# Nanobody substitutions against an Actinomycetota transcriptional regulator

The starting design is a nanobody that lies against its target, a transcriptional regulator from Actinomycetota, with all three CDR loops in contact. Every structure and effect described here comes from comparing computed models of the interface, not from measurement. Numbering runs sequentially along each chain.

Target sequence: MFDTDQYWVQAAPFRALVARFLDLTGLPWPLIARHAGVPPAVVHRLLYGRDGRAPGRIPSDCARRLLAVDETQLVRLARDRYR

Starting nanobody: QVQLQESGGGLVQAGGSLRLSCAASGNISNIVLTGWYRQAPGKERELVASILSNGFTDYADSVKGRFTISRDNAKNTVYLQMNSLKPEDTAVYYCAADDFYASRSRGGEDVNYDYWGQGTQVTVSS

Backbone model:
């Protein structure tokens, strides 16, 4: 199994971005992660940390996916909440 | 490579305003976030404001409502408009940026950006 190139960016602005999505929509964080296509563990660690520590960095691919989230579509998802 | 040049610092009376500028040059197409940090004497560096490539902004609680971060994509410049300045805002202000490809480290490390400006002094007198 070959390592793929993986790059990392500062986590804190993305923590704030996810918090914005939560505040805007009232959606549970797992639905935010699913919609963005980001592993739930990454989003959970971003919001709540691990062993009491907030992550310093997140994978660039995850950051890119979070940046691609359209807030209008999230609001639509919240209104149409199927659970 | 990314170079960041800061400007706009200075001495201002309490209640006054300043606008800091951070001009970016070099290989800037992959910049994902730009932030303003400040460090007062004897204190740790703290995040003041950040802006993501999609335009999302965030602020430290101590500056919310008073400071505004913005970006002019045509000039590749990020601004920090500082209004209602207080003596406790006195610090060296640093511009910093990350791009998608600058670090291969998973981290556990502090929020250490890949690129930093030189810093500009802001002094707010009583």
């Amino acid at each position: 199994m070959f390592d793929t190139d993986q790059y990392w960016v500062q986590a804190a602005p993305f923590r704030a971005l996810v918090a914005r999505f939560l505040d805007l929509t009232g959606l549970p964080w797992p639905l935010i992660a699913r919609h963005a296509g980001v592993p739930p563990a990454v989003v959970h660690r971003l919001l709540y940390g691990r062993d009491g520590r907030a992550p310093g960095r997140i994978p660039s691919d995850c950051a890119r996916r979070l940046l691609a989230v359209d807030e209008t579509q999230l609001v639509r998802l919240a209104r149409d909440r199927y659970r | 490579q990314v170079q960041l040049q800061e400007s706009g610092g200075g001495l201002v009376q309490a209640g006054g305003s300043l606008r800091l500028s951070c001009a970016a040059s070099g290989n800037i197409s992959n910049i994902v976030l730009t932030g303003w940090y400040r460090q007062a004497p004897g204190k740790e560096r703290e995040l003041v404001a950040s802006i993501l490539s999609n335009g999302f902004t965030d602020y430290a609680d101590s500056v919310k409502g008073r400071f505004t971060i913005s970006r002019d994509n045509a000039k590749n410049t990020v601004y920090l408009q500082m209004n209602s300045l207080k003596p406790e805002d006195t610090a060296v202000y640093y511009c910093a940026a990350d791009d998608f490809y600058a670090s291969r480290s998973r981290g556990g490390e502090d929020v250490n950006y890949d690129y930093w400006g030189q810093g500009t002094q802001v002094t707010v007198s009583s």

In CDR1, V32 and L33 rest on target V9 and P13. CDR2 covers a largely hydrophobic helical surface: L52 meets target P13, F14, L17 and L67, while F56 lies across target A16, L17 and R20. CDR3 makes the polar contacts, reaching the target's D5 to Q10 stretch as well as its R57, S60 and R64.

Each candidate is built on and compared with the best design so far, called the template.

## F56K/G107S

The F56K/G107S candidate ranks far worse than the starting design. It has no reliable pose, so its contacts cannot be read. F56 covers target A16, L17 and R20, whereas G107 only grazes target R57. Trading a flat ring for a positive charge near an arginine is the likelier problem, though the two substitutions cannot be separated.

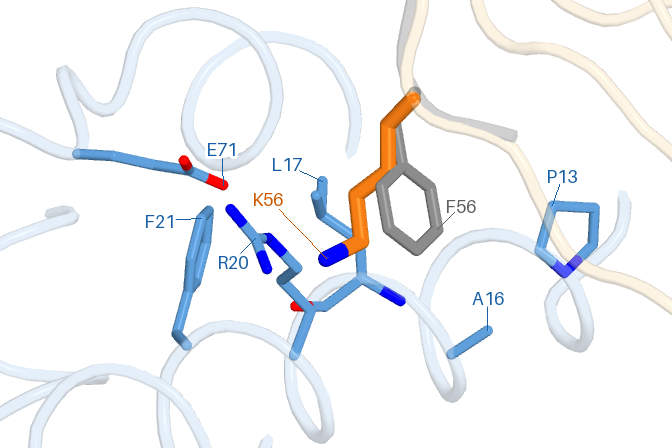
F56K, with the variant laid onto the earlier pose, near target A16, L17 and R20 (old side chain gray, new one orange, target residues blue). The close-ups each come from a single predicted structure, whose polar contacts are dashed; a bond that most other predictions lack is treated as absent in the text.

## N54S/E109Q

N54S/E109Q is predicted to be harmful, and again the model cannot place the nanobody with confidence. In the template, N54 leans on target L67 and E109 brushes target G56. Serine shortens the first side chain and glutamine neutralizes the second, but such light contacts do little to explain the result.

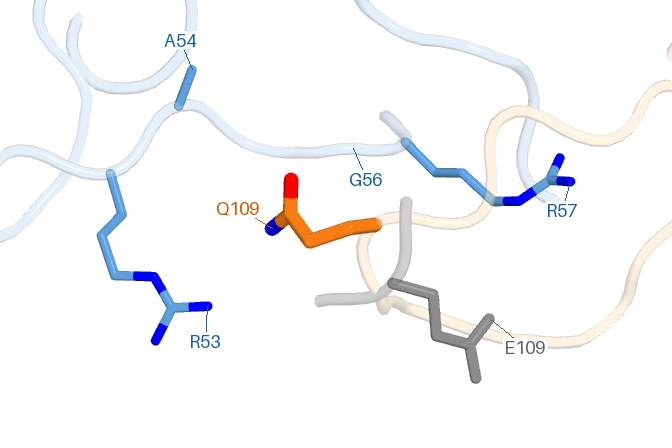
E109Q beside target R53, A54, G56 and R57.

## F100L/N112D

With F100L/N112D the modelled interface improves, and this becomes the template. L100 keeps the backbone hydrogen bond to target S60 but gives up the ring's packing on target R64 and L67, and binder V32 shifts from target V9 to L67. D112 retains the backbone hydrogen bonds to target Q10 and R57. Its negative charge may suit that arginine, although binder D98 loses its salt bridge there.

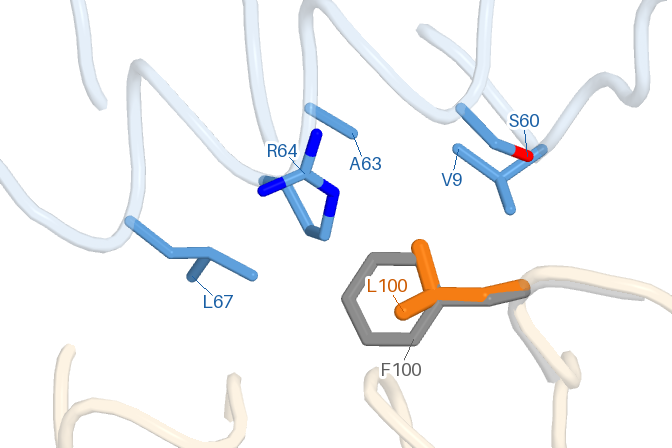
F100L among target V9, S60, A63, R64 and L67.

## D98N/Y101V

D98N/Y101V is expected to give a weaker binder. N98 still hydrogen-bonds to the backbone of target Q10, but packs on V9 instead of Q10. V101 touches target Y7, as the tyrosine did. Elsewhere, binder S103 loses a hydrogen bond to target R57 and R106 leaves target W8. Either the lost charge or the lost ring could be responsible.

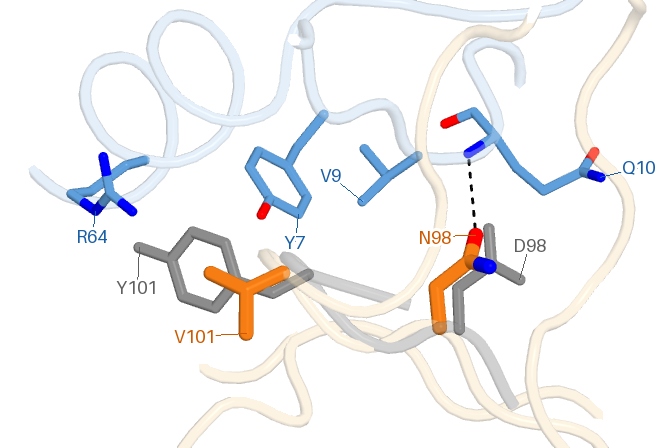
D98N and Y101V with target Y7, V9, Q10 and R64.

## L100F

Restoring phenylalanine with L100F ranks worse, so leucine stays. The ring recovers its packing on target R64 and L67, and binder D98 regains its salt bridge to target R57, while S103 swaps a hydrogen bond to R57 for packing. More contact is therefore not necessarily better. This single substitution favors leucine in its own right, perhaps because the smaller side chain lets the surrounding loop settle.

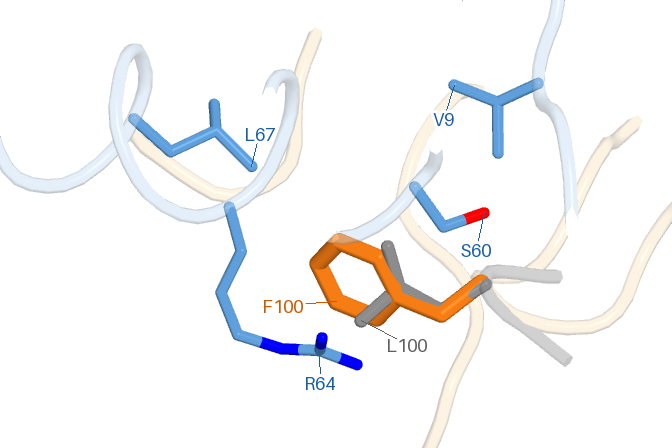
L100F near target V9, S60, R64 and L67.

## F56L/R104S

F56L/R104S is predicted to diminish binding sharply, and no dependable pose emerges. It removes both the ring over target A16, L17 and R20 and an arginine that packs on target D5 and Y7 and forms a salt bridge with D5. Two separate anchors change at once, so neither can take all the blame.

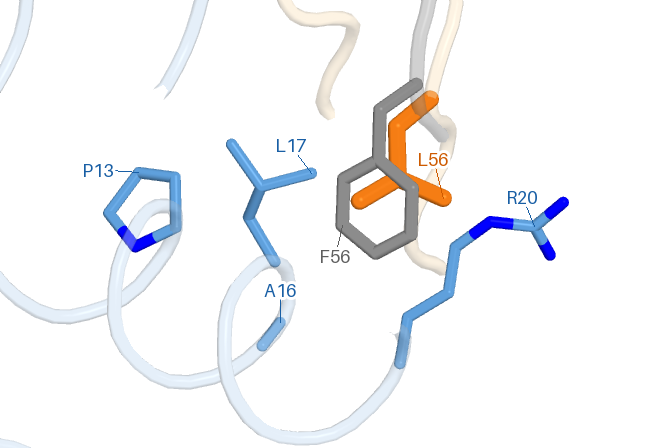
F56L facing target P13, A16, L17 and R20.

## L33N/D99E/G108E

The triple substitution L33N/D99E/G108E is predicted to boost binding and is carried forward. G108 has no stable contact, but E108 packs on target W8 and P55, forms a salt bridge with R45, and pairs its backbone with those of G56 and R57. Binder Y101 also picks up a hydrogen bond to target R64.

N33 keeps target P13 and lets go of Q10, while position 99 stays at the fringe. E108 is thus the most plausible source of the gain, though it is not tested alone.

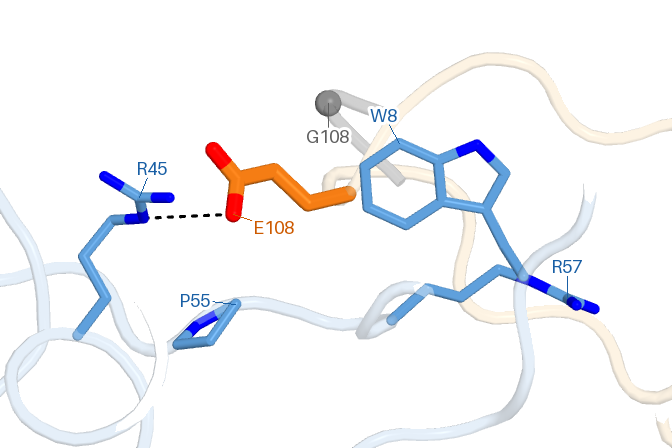
G108E with target W8, R45, P55 and R57, the old binder laid onto the new pose.

## V32W/N33I/D58W

V32W/N33I/D58W ranks far below the template and yields no trustworthy pose. The original residues touch target L67, P13 and A16, respectively. Tryptophan is much larger than valine or aspartate, so crowding against the helices is a reasonable guess.

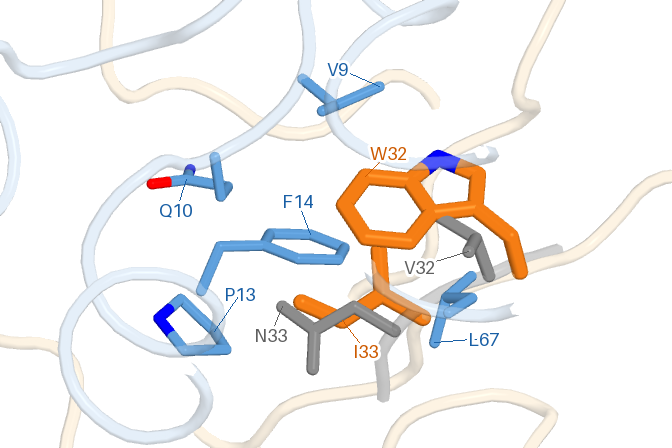
V32W and N33I near target V9, Q10, P13, F14 and L67.

## A102P

A102P is predicted to be helpful and joins the template. Alanine hardly reaches target Y7, whereas proline packs on both Y7 and W8. Binder R106 gains packing on target R57, and L100 loses its packing on target S60. Proline sits well against aromatic rings and restricts the backbone, and either property could explain the benefit.

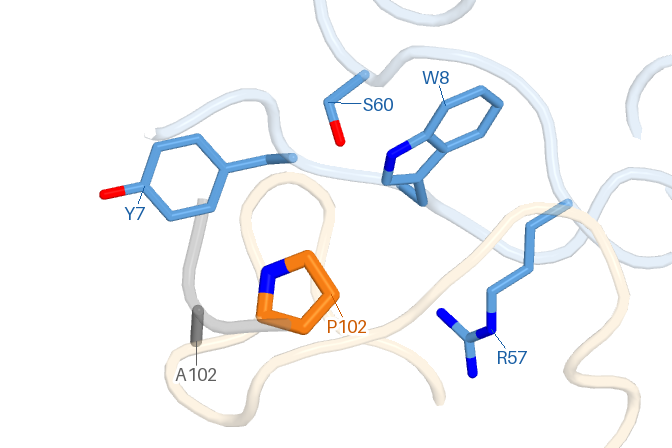
A102P with target Y7, W8, R57 and S60.

## N33Y/G107S

The modelled interface deteriorates with N33Y/G107S. Y33 touches only target P13, as asparagine did, and S107 remains marginal to target W8 and R57. The one loss is binder L100's packing on target R64. The contacts leave the outcome largely unexplained, although replacing glycine may limit the shapes CDR3 can adopt.

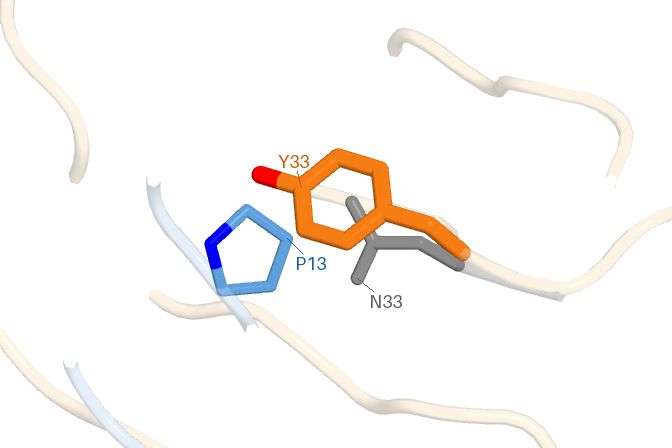
N33Y against target P13.

## F56L/D110F

F56L/D110F is expected to be a much weaker binder. Leucine still covers target A16 and L17 but falls short of R20, and binder D58 loses its contact with A16. F110 keeps the backbone hydrogen bond to target R57 and adds packing there, at the price of a negative charge. Both F56L candidates fare very poorly with different partners, which suggests that the ring matters.

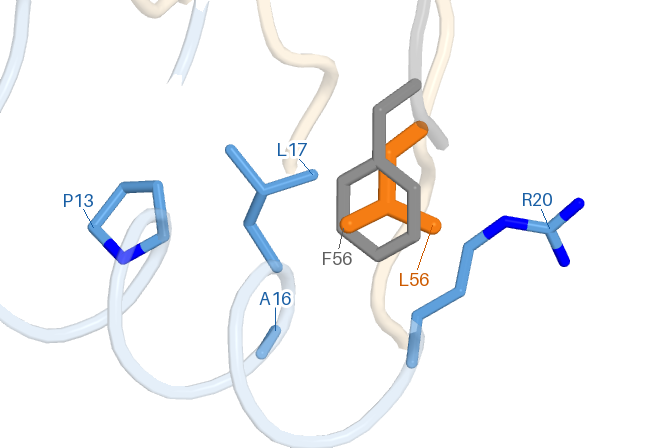
F56L over target P13, A16, L17 and R20.

## V32L/D110R

V32L/D110R is predicted to be very harmful, leaving the pose uncertain. V32 rests on target L67, and the backbone of D110 hydrogen-bonds to target R57. An arginine beside that arginine could be repelled, and the larger leucine might crowd the helix.

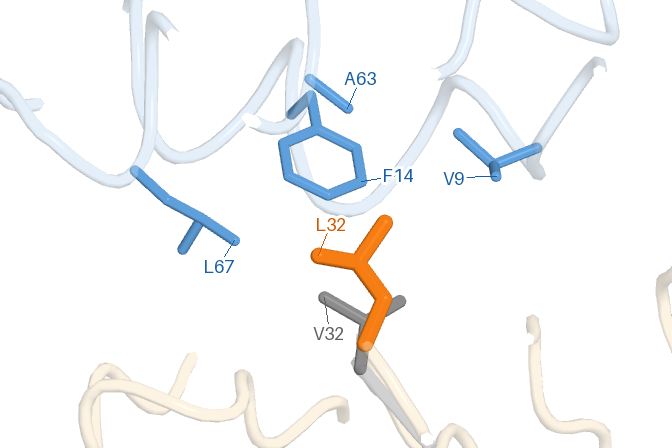
V32L among target V9, F14, A63 and L67.

## N33H/Y113I

N33H/Y113I ranks better and becomes the template. The substituted residues keep the same partners, H33 on target P13 and I113 on target Q10. The changes lie nearby: binder V32 reaches target F14, and D110 gains packing and a salt bridge with target R57. Binder D98 loses its bridge to R57, and P102 leaves target Y7. The benefit may be indirect and cannot be assigned to either substitution.

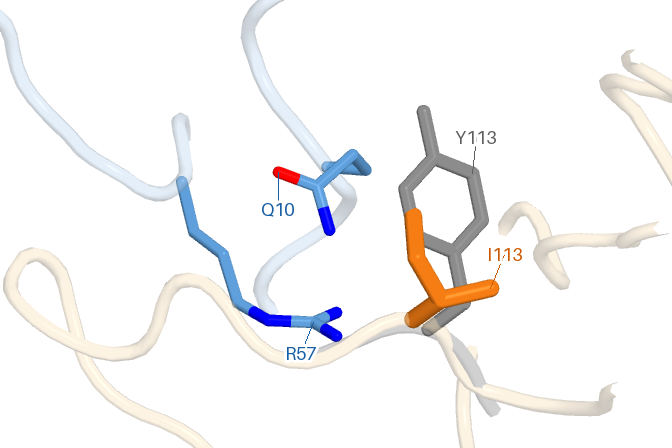
Y113I beside target Q10 and R57.

## E108R/D114E

With E108R/D114E the modelled interface deteriorates badly and the pose shifts. R108 holds none of the glutamate's contacts with target W8, R45, P55, G56 and R57, while E114 preserves the aspartate's salt bridge to R57. Binder V32 and P102 also lose target F14 and W8. Charge reversal next to target R45 is the probable cause.

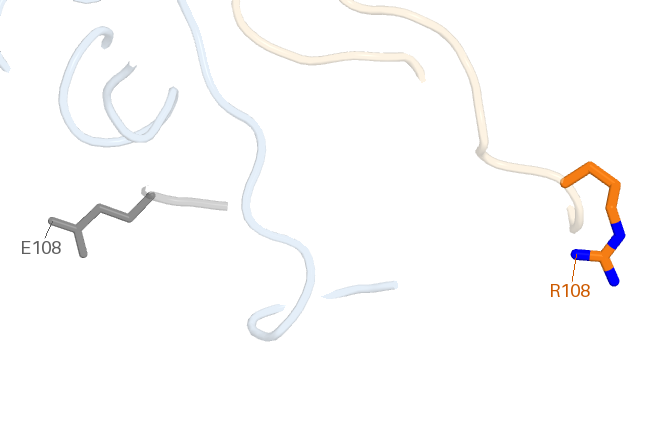
E108R, with the old binder laid onto the new pose and no target residue close enough to be drawn.

## F56Y/P102V

F56Y/P102V is predicted to weaken binding greatly. Y56 stays on target L17 and R20 but loses A16. V102 gives up the proline's packing on target W8 and only skims Y7, and binder D110 loses its backbone hydrogen bond to target R57. The added hydroxyl may fit poorly, but removing the helpful proline confounds the comparison.

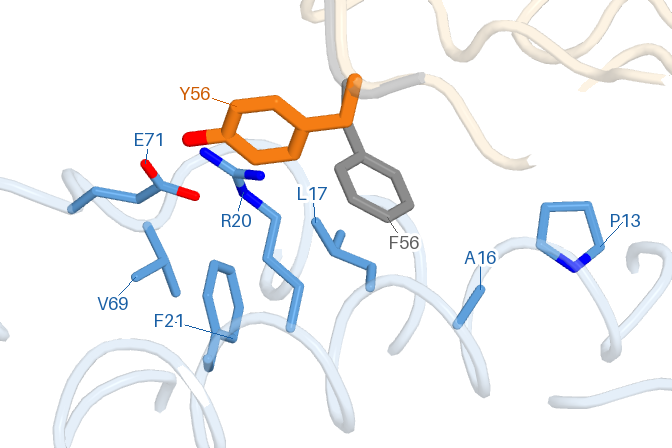
F56Y near target A16, L17, R20, F21 and E71.

## Y101G

Y101G ranks far worse, with no convincing pose. The tyrosine packs on target Y7 and S60 and hydrogen-bonds to target D61 and R64. Glycine removes the whole side chain and probably loosens the loop as well.

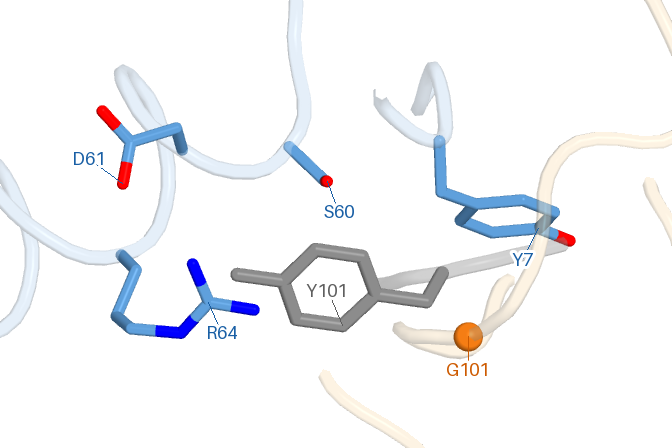
Y101G with target Y7, S60, D61 and R64.

## Y101F

Y101F is predicted to be harmless, ranking about level with the template, which keeps its tyrosine. Phenylalanine retains the packing on target Y7 and S60 and loses the hydrogen bonds to D61 and R64. Together with the glycine result, this suggests that the ring contributes much more than the hydroxyl.

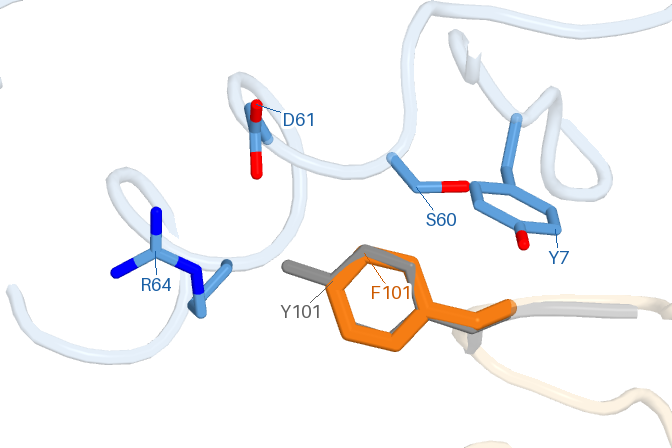
Y101F with target Y7, S60, D61 and R64.

## The final design

The best design overall is the N33H/Y113I candidate, which carries L33H/D99E/F100L/A102P/G108E/N112D/Y113I relative to the start. It ranks far better than the starting design, and its interface is predicted with confidence.

Final nanobody: QVQLQESGGGLVQAGGSLRLSCAASGNISNIVHTGWYRQAPGKERELVASILSNGFTDYADSVKGRFTISRDNAKNTVYLQMNSLKPEDTAVYYCAADELYPSRSRGEEDVDIDYWGQGTQVTVSS

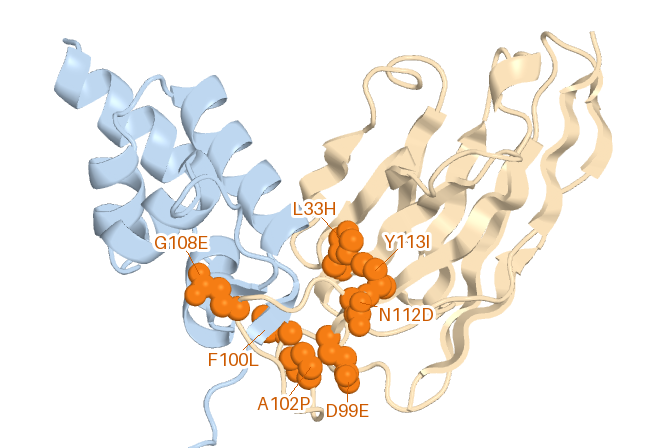
The final complex, with the target pale blue, the binder pale orange, and side chains that differ from the start as orange spheres.

## What this target wants from a binder

On the target's helical surface, the predictions favor hydrophobic cover from binder V32, L52 and F56, with H33 on target P13. Every candidate replacing F56 or enlarging V32 ranks far worse, although each also carries another substitution.

Within CDR3, single substitutions give the firmest evidence. They favor leucine over phenylalanine at binder position 100, an aromatic ring at 101 against target Y7 and S60, and proline at 102 against target W8.

Around target R45 and R57, the predictions favor acidic side chains and backbone hydrogen bonds. Binder E108 forms a salt bridge with R45, D110 and D114 do so with R57, and the backbone of binder residues 108 and 110 to 112 holds target Q10, G56 and R57. The models argue against arginine at binder positions 108 and 110, against stripping the side chain from 101, and against adding bulk merely to make more contacts.